# Nanobody variants against an actinomycete carrier domain-containing protein

The target was a carrier domain-containing protein from Actinomycetes.

Target sequence: MPHEVTTSDLETMAREQFSRSLRDKPDPASLDLNQNMAESYGLTSLNKVLFLTSLCKVANIDLGHFAEEDFAAMRTLADVVATLAPYWKGSAQ

Starting nanobody (both chains numbered sequentially): EVQLVESGGGLVQPGGSLTLSCAASGFTVSNAYMAWYRQAPGKKRELVAAIFTETIIAFMDSVKGRFTISRDNAKNSVYLQMNSLRAEDTAVYYCARISTDDFEVESWGQGTLVTVSS

Here is the predicted structure of the unmutated complex.
């Protein structure tokens, strides 16, 4: 049966991609969505763009919706999920 | 066959500017993920700048605000504009095509030397 897609599925993808972008690869479930990604987790501006581009790729979200300013405004994983959610269509079949 | 040919390197004074060019063949740069890397003597090759779309561009922190990256579809080329150059920018600069799947480099150019020295 098809799984109903929710923002919690997008949140799970975001946690996984963000964990991969960090040096110590923390458990995705342990991440605090409301912590500042740069200040609390040490995400560099370069790695932030790589993380967000990779997340859009795995979530099948068109990068054409975004400019660099949109990426800069996303300070927490909660910001990331909220900003991407309108474009999230679920897993590709 | 994919080829990337860099040009525009040379000797420049601190505070100066250079434009590096990368002419591509065997693919179209317009929707490719393209990047510039550099390698200073005795150091690891590092990502300097990447262009994913015309509006999604990444820079390493030390060059942000000084370098810009662009592409010209008519010439099938990628450019790195380097301003306010510093001694620590001295390196061989490489043009690269990046995989859309895992962000690994699929193709390298041969490199062009940039020397920033008084």
């Amino acid at each position: 049966m098809p799984h109903e897609v929710t923002t919690s599925d997008l949140e799970t993808m975001a946690r996984e991609q963000f964990s991969r972008s960090l040096r110590d690869k923390p458990d995705p479930a342990s991440l605090d969505l409301n912590q500042n990604m740069a200040e609390s987790y040490g995400l560099t501006s370069l790695n932030k763009v790589l993380f967000l581009t990779s997340l859009c790729k795995v979530a099948n979200i068109d990068l054409g919706h975004f400019a660099e300013e949109d990426f800069a405004a996303m300070r927490t994983l909660a910001d990331v999920v909220a900003t991407l959610a309108p474009y999230w269509k679920g897993s590709a079949q | 066959e994919v080829q990337l040919v860099e040009s525009g390197g040379g000797l420049v004074q601190p505070g100066g500017s250079l434009t590096l060019s990368c002419a591509a063949s065997g693919f179209t740069v317009s929707n490719a993920y393209m990047a510039w890397y550099r390698q200073a003597p005795g150091k690891k090759r590092e990502l300097v700048a990447a262009i994913f779309t015309e509006t999604i561009i990444a820079f390493m922190d030390s060059v942000k605000g000084r370098f810009t990256i662009s592409r010209d579809n008519a010439k099938n080329s990628v450019y790195l504009q380097m301003n306010s150059l510093r001694a620590e920018d001295t390196a061989v600069y490489y043009c690269a095509r990046i995989s859309t799947d895992d962000f690994e480099v699929e193709s390298w150019g041969q490199g062009t030397l940039v020397t920033v020295s008084s």

All structures and outcomes described here were computed rather than measured, and real binding may differ.

## CDR2 and its neighbouring loops

For A58L, in the binder's CDR2, the predicted verdict on binding in trial 1 was favorable. Alanine had rested against target V49, whereas leucine reached target S45 and L46, and the pose shifted. In CDR3, binder D101 gained a backbone hydrogen bond to target R20, and binder F103 exchanged its contact with target T53 for one with R20. The gain may have come from the larger nonpolar side chain, the new pose or both. A58L was carried forward.

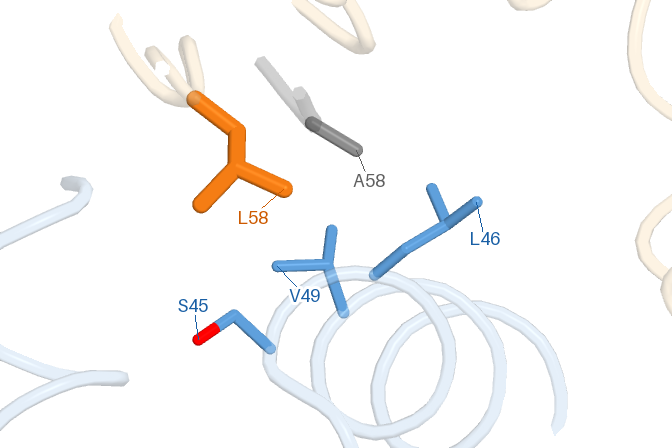
Binder A58L, with the old side chain in gray, the new one in orange and target S45, L46 and V49 in blue. Only one of the repeated predictions is pictured each time, with dashes for its possible hydrogen bonds; the text counts only contacts that most of the models share.

In trial 2, the Y33D, T55A and F103T variant was expected to bind far less avidly than the best design so far. Binder Y33 (CDR1) had contacted target T53, binder T55 (CDR2) had hydrogen-bonded to the backbone of target F66 and E68, and binder F103 had lain against target R20, S21, L50, F51 and S54. The variant could not be placed reliably on the target. Losing both aromatic rings was a plausible cause, but no mutation could be blamed individually.

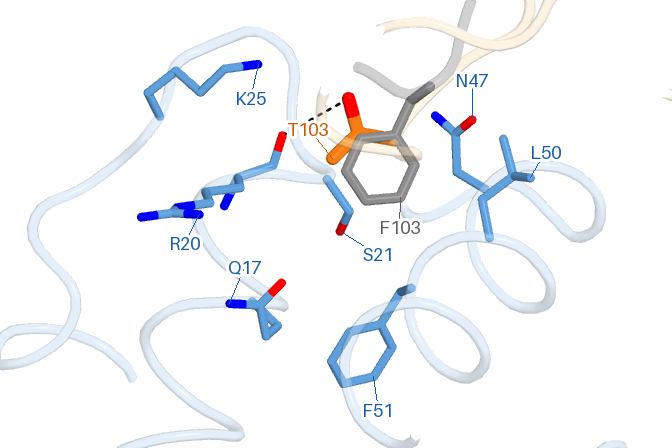
Binder F103T, with target residues including R20, S21, L50 and F51.

The combined effect of I57R, L58A and F103L in trial 3 was to boost predicted binding. Binder residue 57 stayed peripheral, with arginine grazing target V49 and E68. The restored A58 returned to target V49, and L103 kept only target L50 from the phenylalanine's broader patch. In the binder's framework, L47 gained contact with target L50 and D61 hydrogen-bonded to target S45, while the bond from binder D101 to target R20 disappeared. A positive charge near E68 may have helped, although this trial did not isolate it. All three mutations were carried forward.

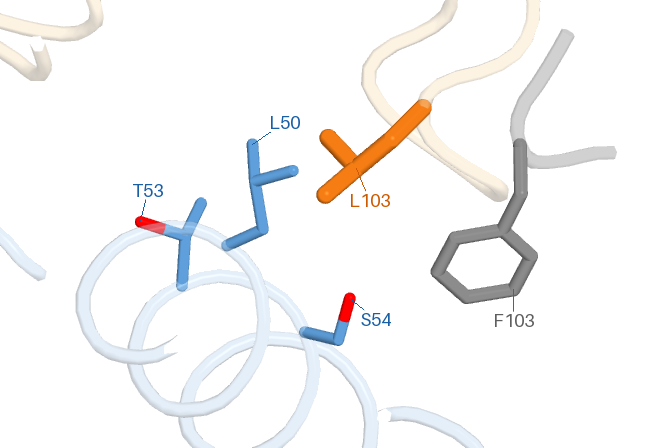
Binder F103L near target L50, T53 and S54, with the old binder laid onto the new pose.

Trial 4 introduced I56F: modelled binding deteriorated sharply against the best design so far. This CDR2 isoleucine had fitted against target F66, A67 and F71. Phenylalanine kept A67 and F71, lost F66, and reached target V49, L63 and E68. Wider contact thus brought no benefit, suggesting that a rigid ring had the wrong shape for this largely nonpolar site.

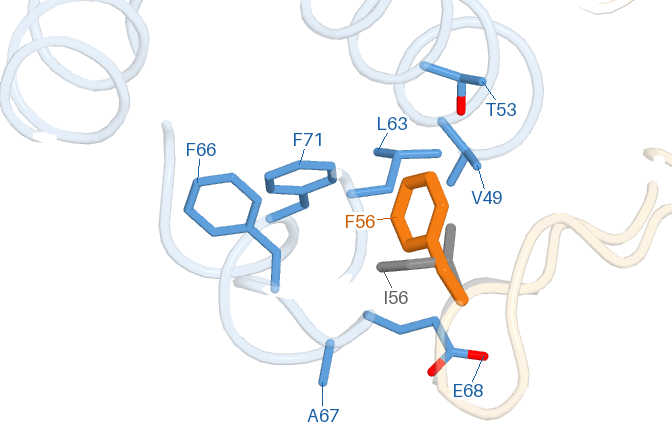
Binder I56F among target V49, L63, F66, A67, E68 and F71.

Upon R57L, in trial 5, the complex was predicted to form less readily. The binder's arginine had made only glancing contact with target V49 and E68, and leucine retained just the brush with V49. Such marginal contacts explained little, but the loss of a positive charge near the acidic E68 may have removed a useful attraction.

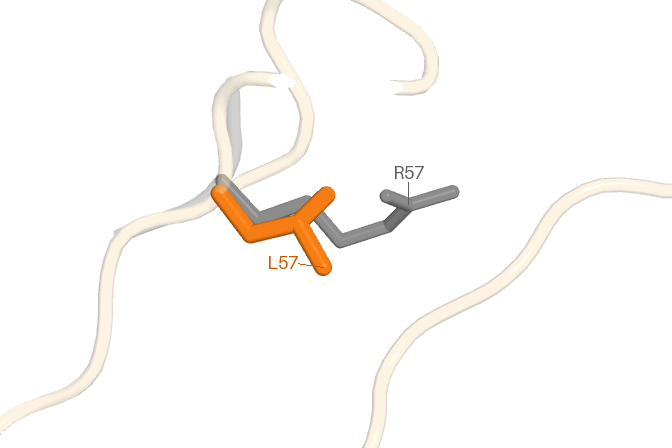
Binder R57L, with no target residue close enough to be drawn.

## CDR3 position 103 and the CDR2 segment

Binding was evaluated in trial 6 for L103W, which hurt it in the prediction. The CDR3 leucine had sat against target L50, whereas tryptophan lay farther along that helix, on T53 and S54. Binder Y33 also lost its contact with target T53. The bulky indole appeared to give up a nonpolar partner while disturbing a neighbour.

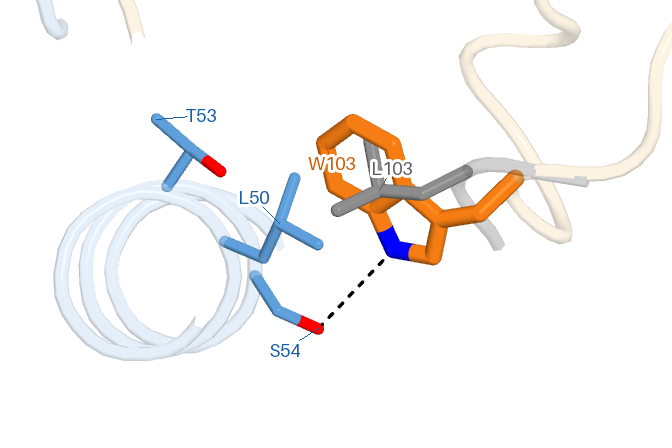
Binder L103W beside target L50, T53 and S54.

For R57N, A58S and L103G together, the computed verdict in trial 7 was strongly unfavorable. These mutations removed the binder's charge near target E68, added a hydroxyl where alanine had met target V49, and deleted the side chain that had met target L50. No dependable binding geometry emerged. Each change could have weakened the interface, and their contributions could not be separated.

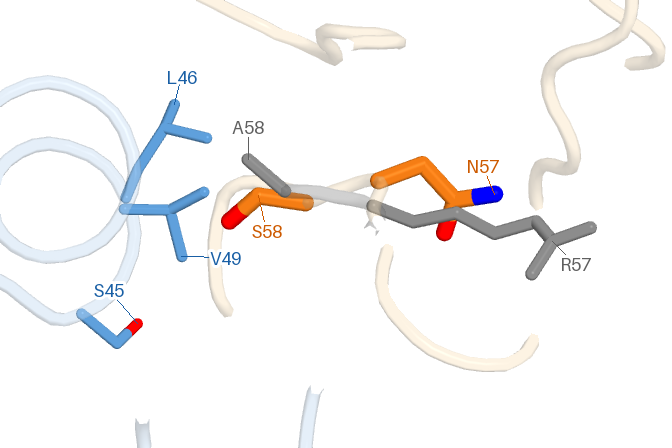
Binder A58S and R57N, with target S45, L46 and V49.

The T55F, I56T and F59L variant of trial 8, altered only in CDR2, was predicted to bind much less avidly than the best design so far. Binder T55 had touched target A67 and hydrogen-bonded to the backbone of F66 and E68, but phenylalanine found no lasting partner. Binder T56 kept target F71 and lost F66 and A67. Binder residue 59 only skimmed target S45 and L46 before and after. Detachment from the target's F66–A67 loop was a likely cause, though no mutation was tested alone.

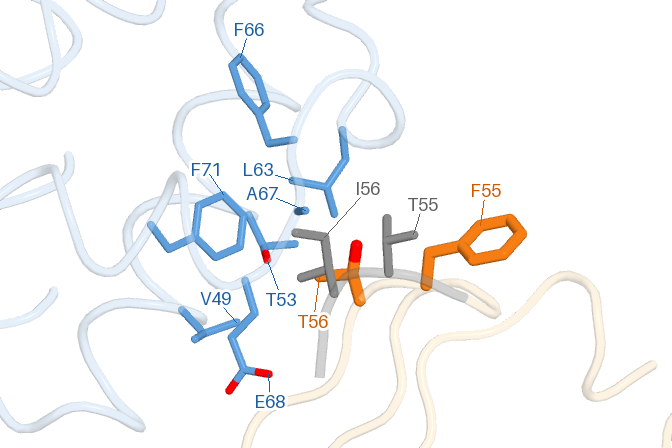
Binder I56T and T55F, with target residues including F66, A67, E68 and F71.

What L103K did in trial 9 was reduce predicted binding. Close contact with target L50 dwindled to a light touch, and binder Y33 again lost target T53, although binder I56 gained target L63. A charged side chain probably suited L50 poorly. Together with L103W, this suggested that position 103 served best when it covered L50 and left the Y33 contact intact.

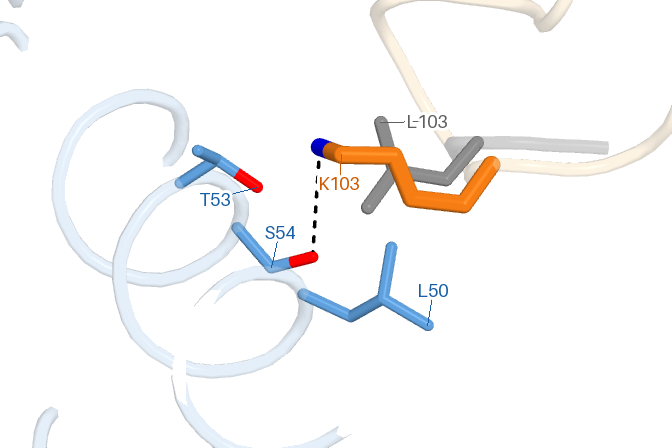
Binder L103K beside target L50, T53 and S54.

## CDR1 and CDR2 positions 55 and 58

Trial 10 tested Y33N in CDR1: computed binding fell steeply relative to the best design so far, still that of trial 3. The binder's tyrosine had leaned on target T53, while asparagine made no persistent contact with the target. The shorter, polar side chain presumably could not replace the reach and surface of the ring.

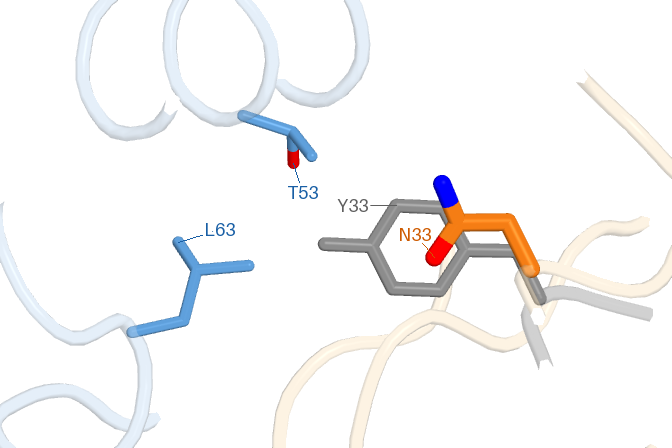
Binder Y33N with target T53 and L63.

Upon T55R, in trial 11, the complex was expected to form more readily. Binder residue 55 kept its contact with target A67 and its backbone-to-backbone hydrogen bond with target E68. Its other hydrogen bond moved from the backbone of target F66 to that of G64. Arginine's long side chain is a good hydrogen-bond donor and may have suited a backbone carbonyl at the end of that target helix. T55R was carried forward.

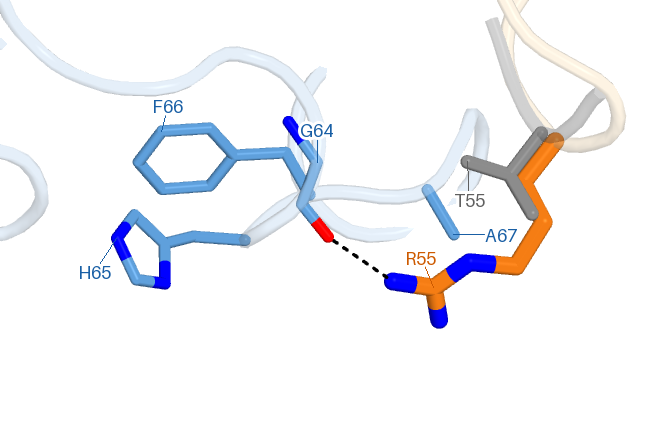
Binder T55R alongside target G64, H65, F66 and A67.

Trial 12 evaluated A58M, which badly hurt modelled binding. Methionine kept the alanine's contact with target V49 and added L46, but binder L47 lost target L50 and binder F52 lost target T53. The longer side chain may have wedged these surfaces apart. Leucine had been favorable here in trial 1, but with different neighbours and a shifted pose, so tolerance of bulk seemed to depend on context.

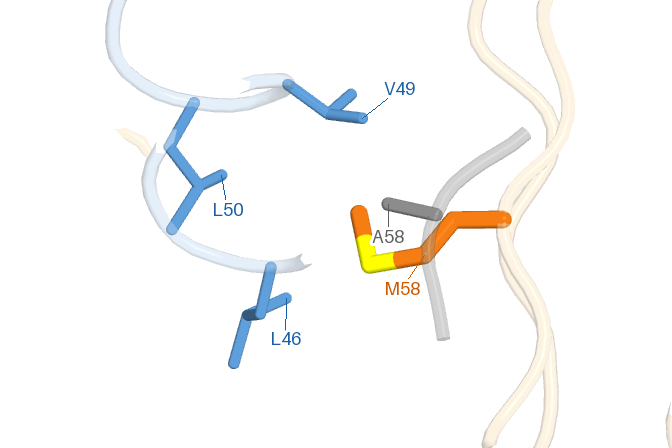
Binder A58M facing target L46, V49 and L50.

## The surface around target T53 and L63

For I56Y, F59L and D101E, the predicted verdict in trial 13 was heavily unfavorable. Binder I56 had nestled against target L63, F66, A67 and F71. Tyrosine kept L63 and F71 but left F66 and A67, forming hydrogen bonds with target V49 and T53. The binder's own T53 lost target L63, and binder residue 59 remained marginal. Binder E101, despite keeping the negative charge, lost the salt bridge to target K57. The new hydrogen bonds apparently did not offset these losses, whose individual costs were unresolved.

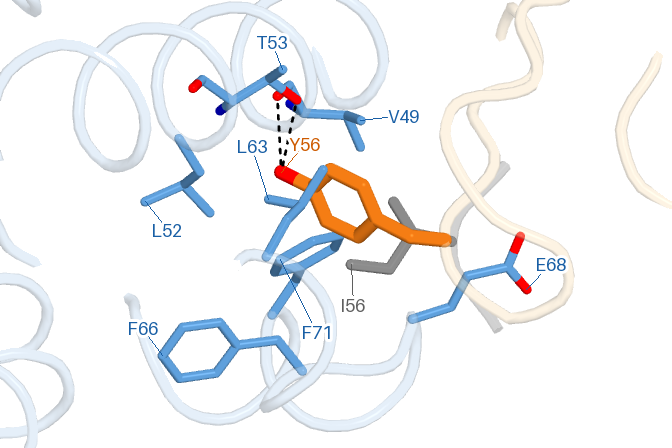
Binder I56Y, with target residues including V49, T53, L63, F66 and F71.

The I56V variant of trial 14 was expected to bind about as well as the best design so far. Valine retained target L63, A67 and F71 and lost F66, while binder R57 settled against target E68. A slightly smaller, branched aliphatic side chain therefore seemed sufficient, in contrast to phenylalanine. With no clear gain, isoleucine was retained.

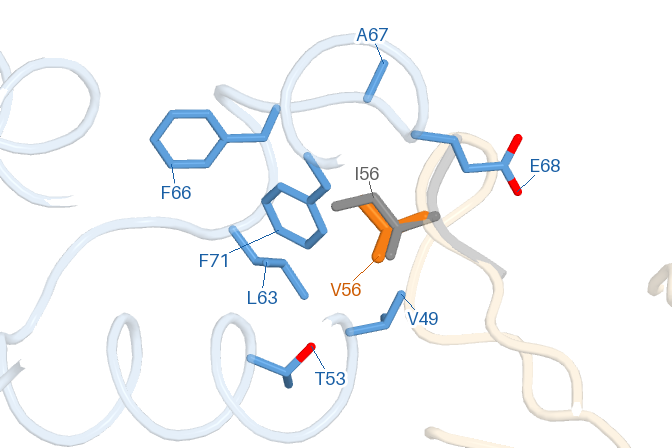
Binder I56V among target L63, F66, A67, E68 and F71.

The joint effect of I56W, R57Y and L103V in trial 15 was to reduce predicted binding greatly. Tryptophan kept the isoleucine's partners, added target V49 and L52, and hydrogen-bonded to target T53, while binder Y33 gained target L63. However, binder Y57 lacked the backbone hydrogen bond to target E68 that R57 made in the best design so far. Binder V103 traded target L50 for S54, and the salt bridge from binder D101 to target K57 broke. The result was consistent with poor tolerance of rings at position 56, without isolating that cause.

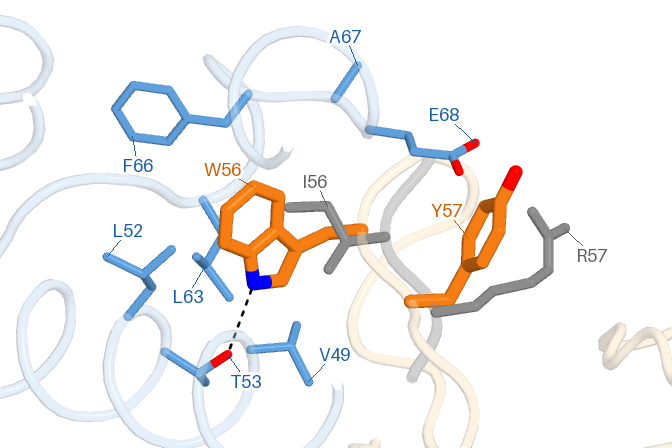
Binder I56W and R57Y, with target residues including V49, L52, T53, L63 and E68.

Trial 16 introduced Y33F: computed binding held steady against the best design so far. The binder's phenylalanine preserved the contact with target T53 and also reached L63. Set beside Y33N, this suggested that the ring mattered and the hydroxyl was dispensable. Tyrosine was retained.

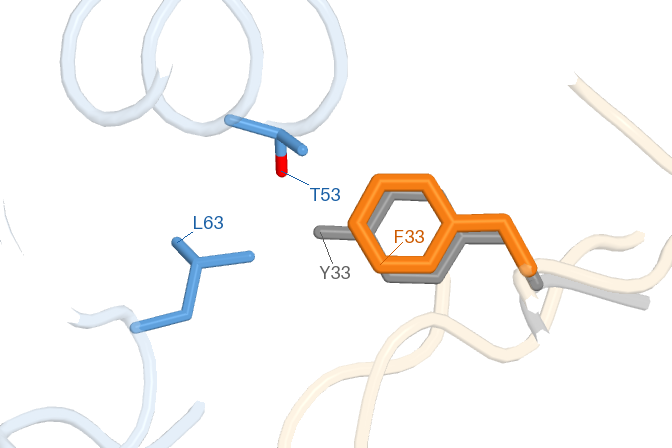
Binder Y33F with target T53 and L63.

## The interface as a whole

The best design overall was that of trial 11, which differed from the start by T55R, I57R and F103L. It was predicted to bind far better than the start, and its interface was modelled with confidence.

Final sequence: EVQLVESGGGLVQPGGSLTLSCAASGFTVSNAYMAWYRQAPGKKRELVAAIFTERIRAFMDSVKGRFTISRDNAKNSVYLQMNSLRAEDTAVYYCARISTDDLEVESWGQGTLVTVSS

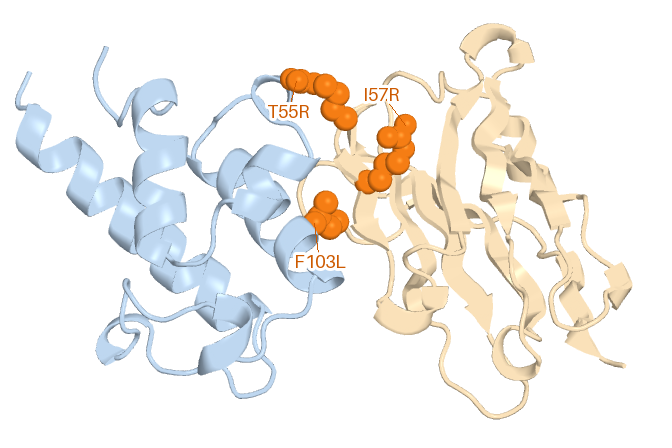
The final complex, with the target in pale blue, the binder in pale orange and the side chains that differ from the start as orange spheres.

The predictions favored a binder that covered the target helix bearing L46, V49, L50 and T53 with largely nonpolar side chains. Binder L47 and F52 did so alongside an aromatic ring at position 33, leucine at 103 and, in the final pose, a small alanine at 58. The adjoining target patch of L63, F66, A67 and F71 was best served by isoleucine or valine at binder position 56, with binder T53 also touching L63.

Around this core, the predictions favored arginine at binder position 55, reaching the backbone of target G64, and at position 57, beside target E68. Binder D61 hydrogen-bonded to target S45 and binder D101 paired with target K57, although neither was mutated alone.

The single changes to avoid, by these predictions, were phenylalanine at binder position 56, asparagine at 33, methionine at 58, leucine at 57, and tryptophan or lysine at 103. Tyrosine, tryptophan and threonine at 56 also fared poorly, though they were tried only in combination. Larger side chains often touched more of the target yet lowered predicted binding, so added contact was a poor guide when it displaced existing interactions.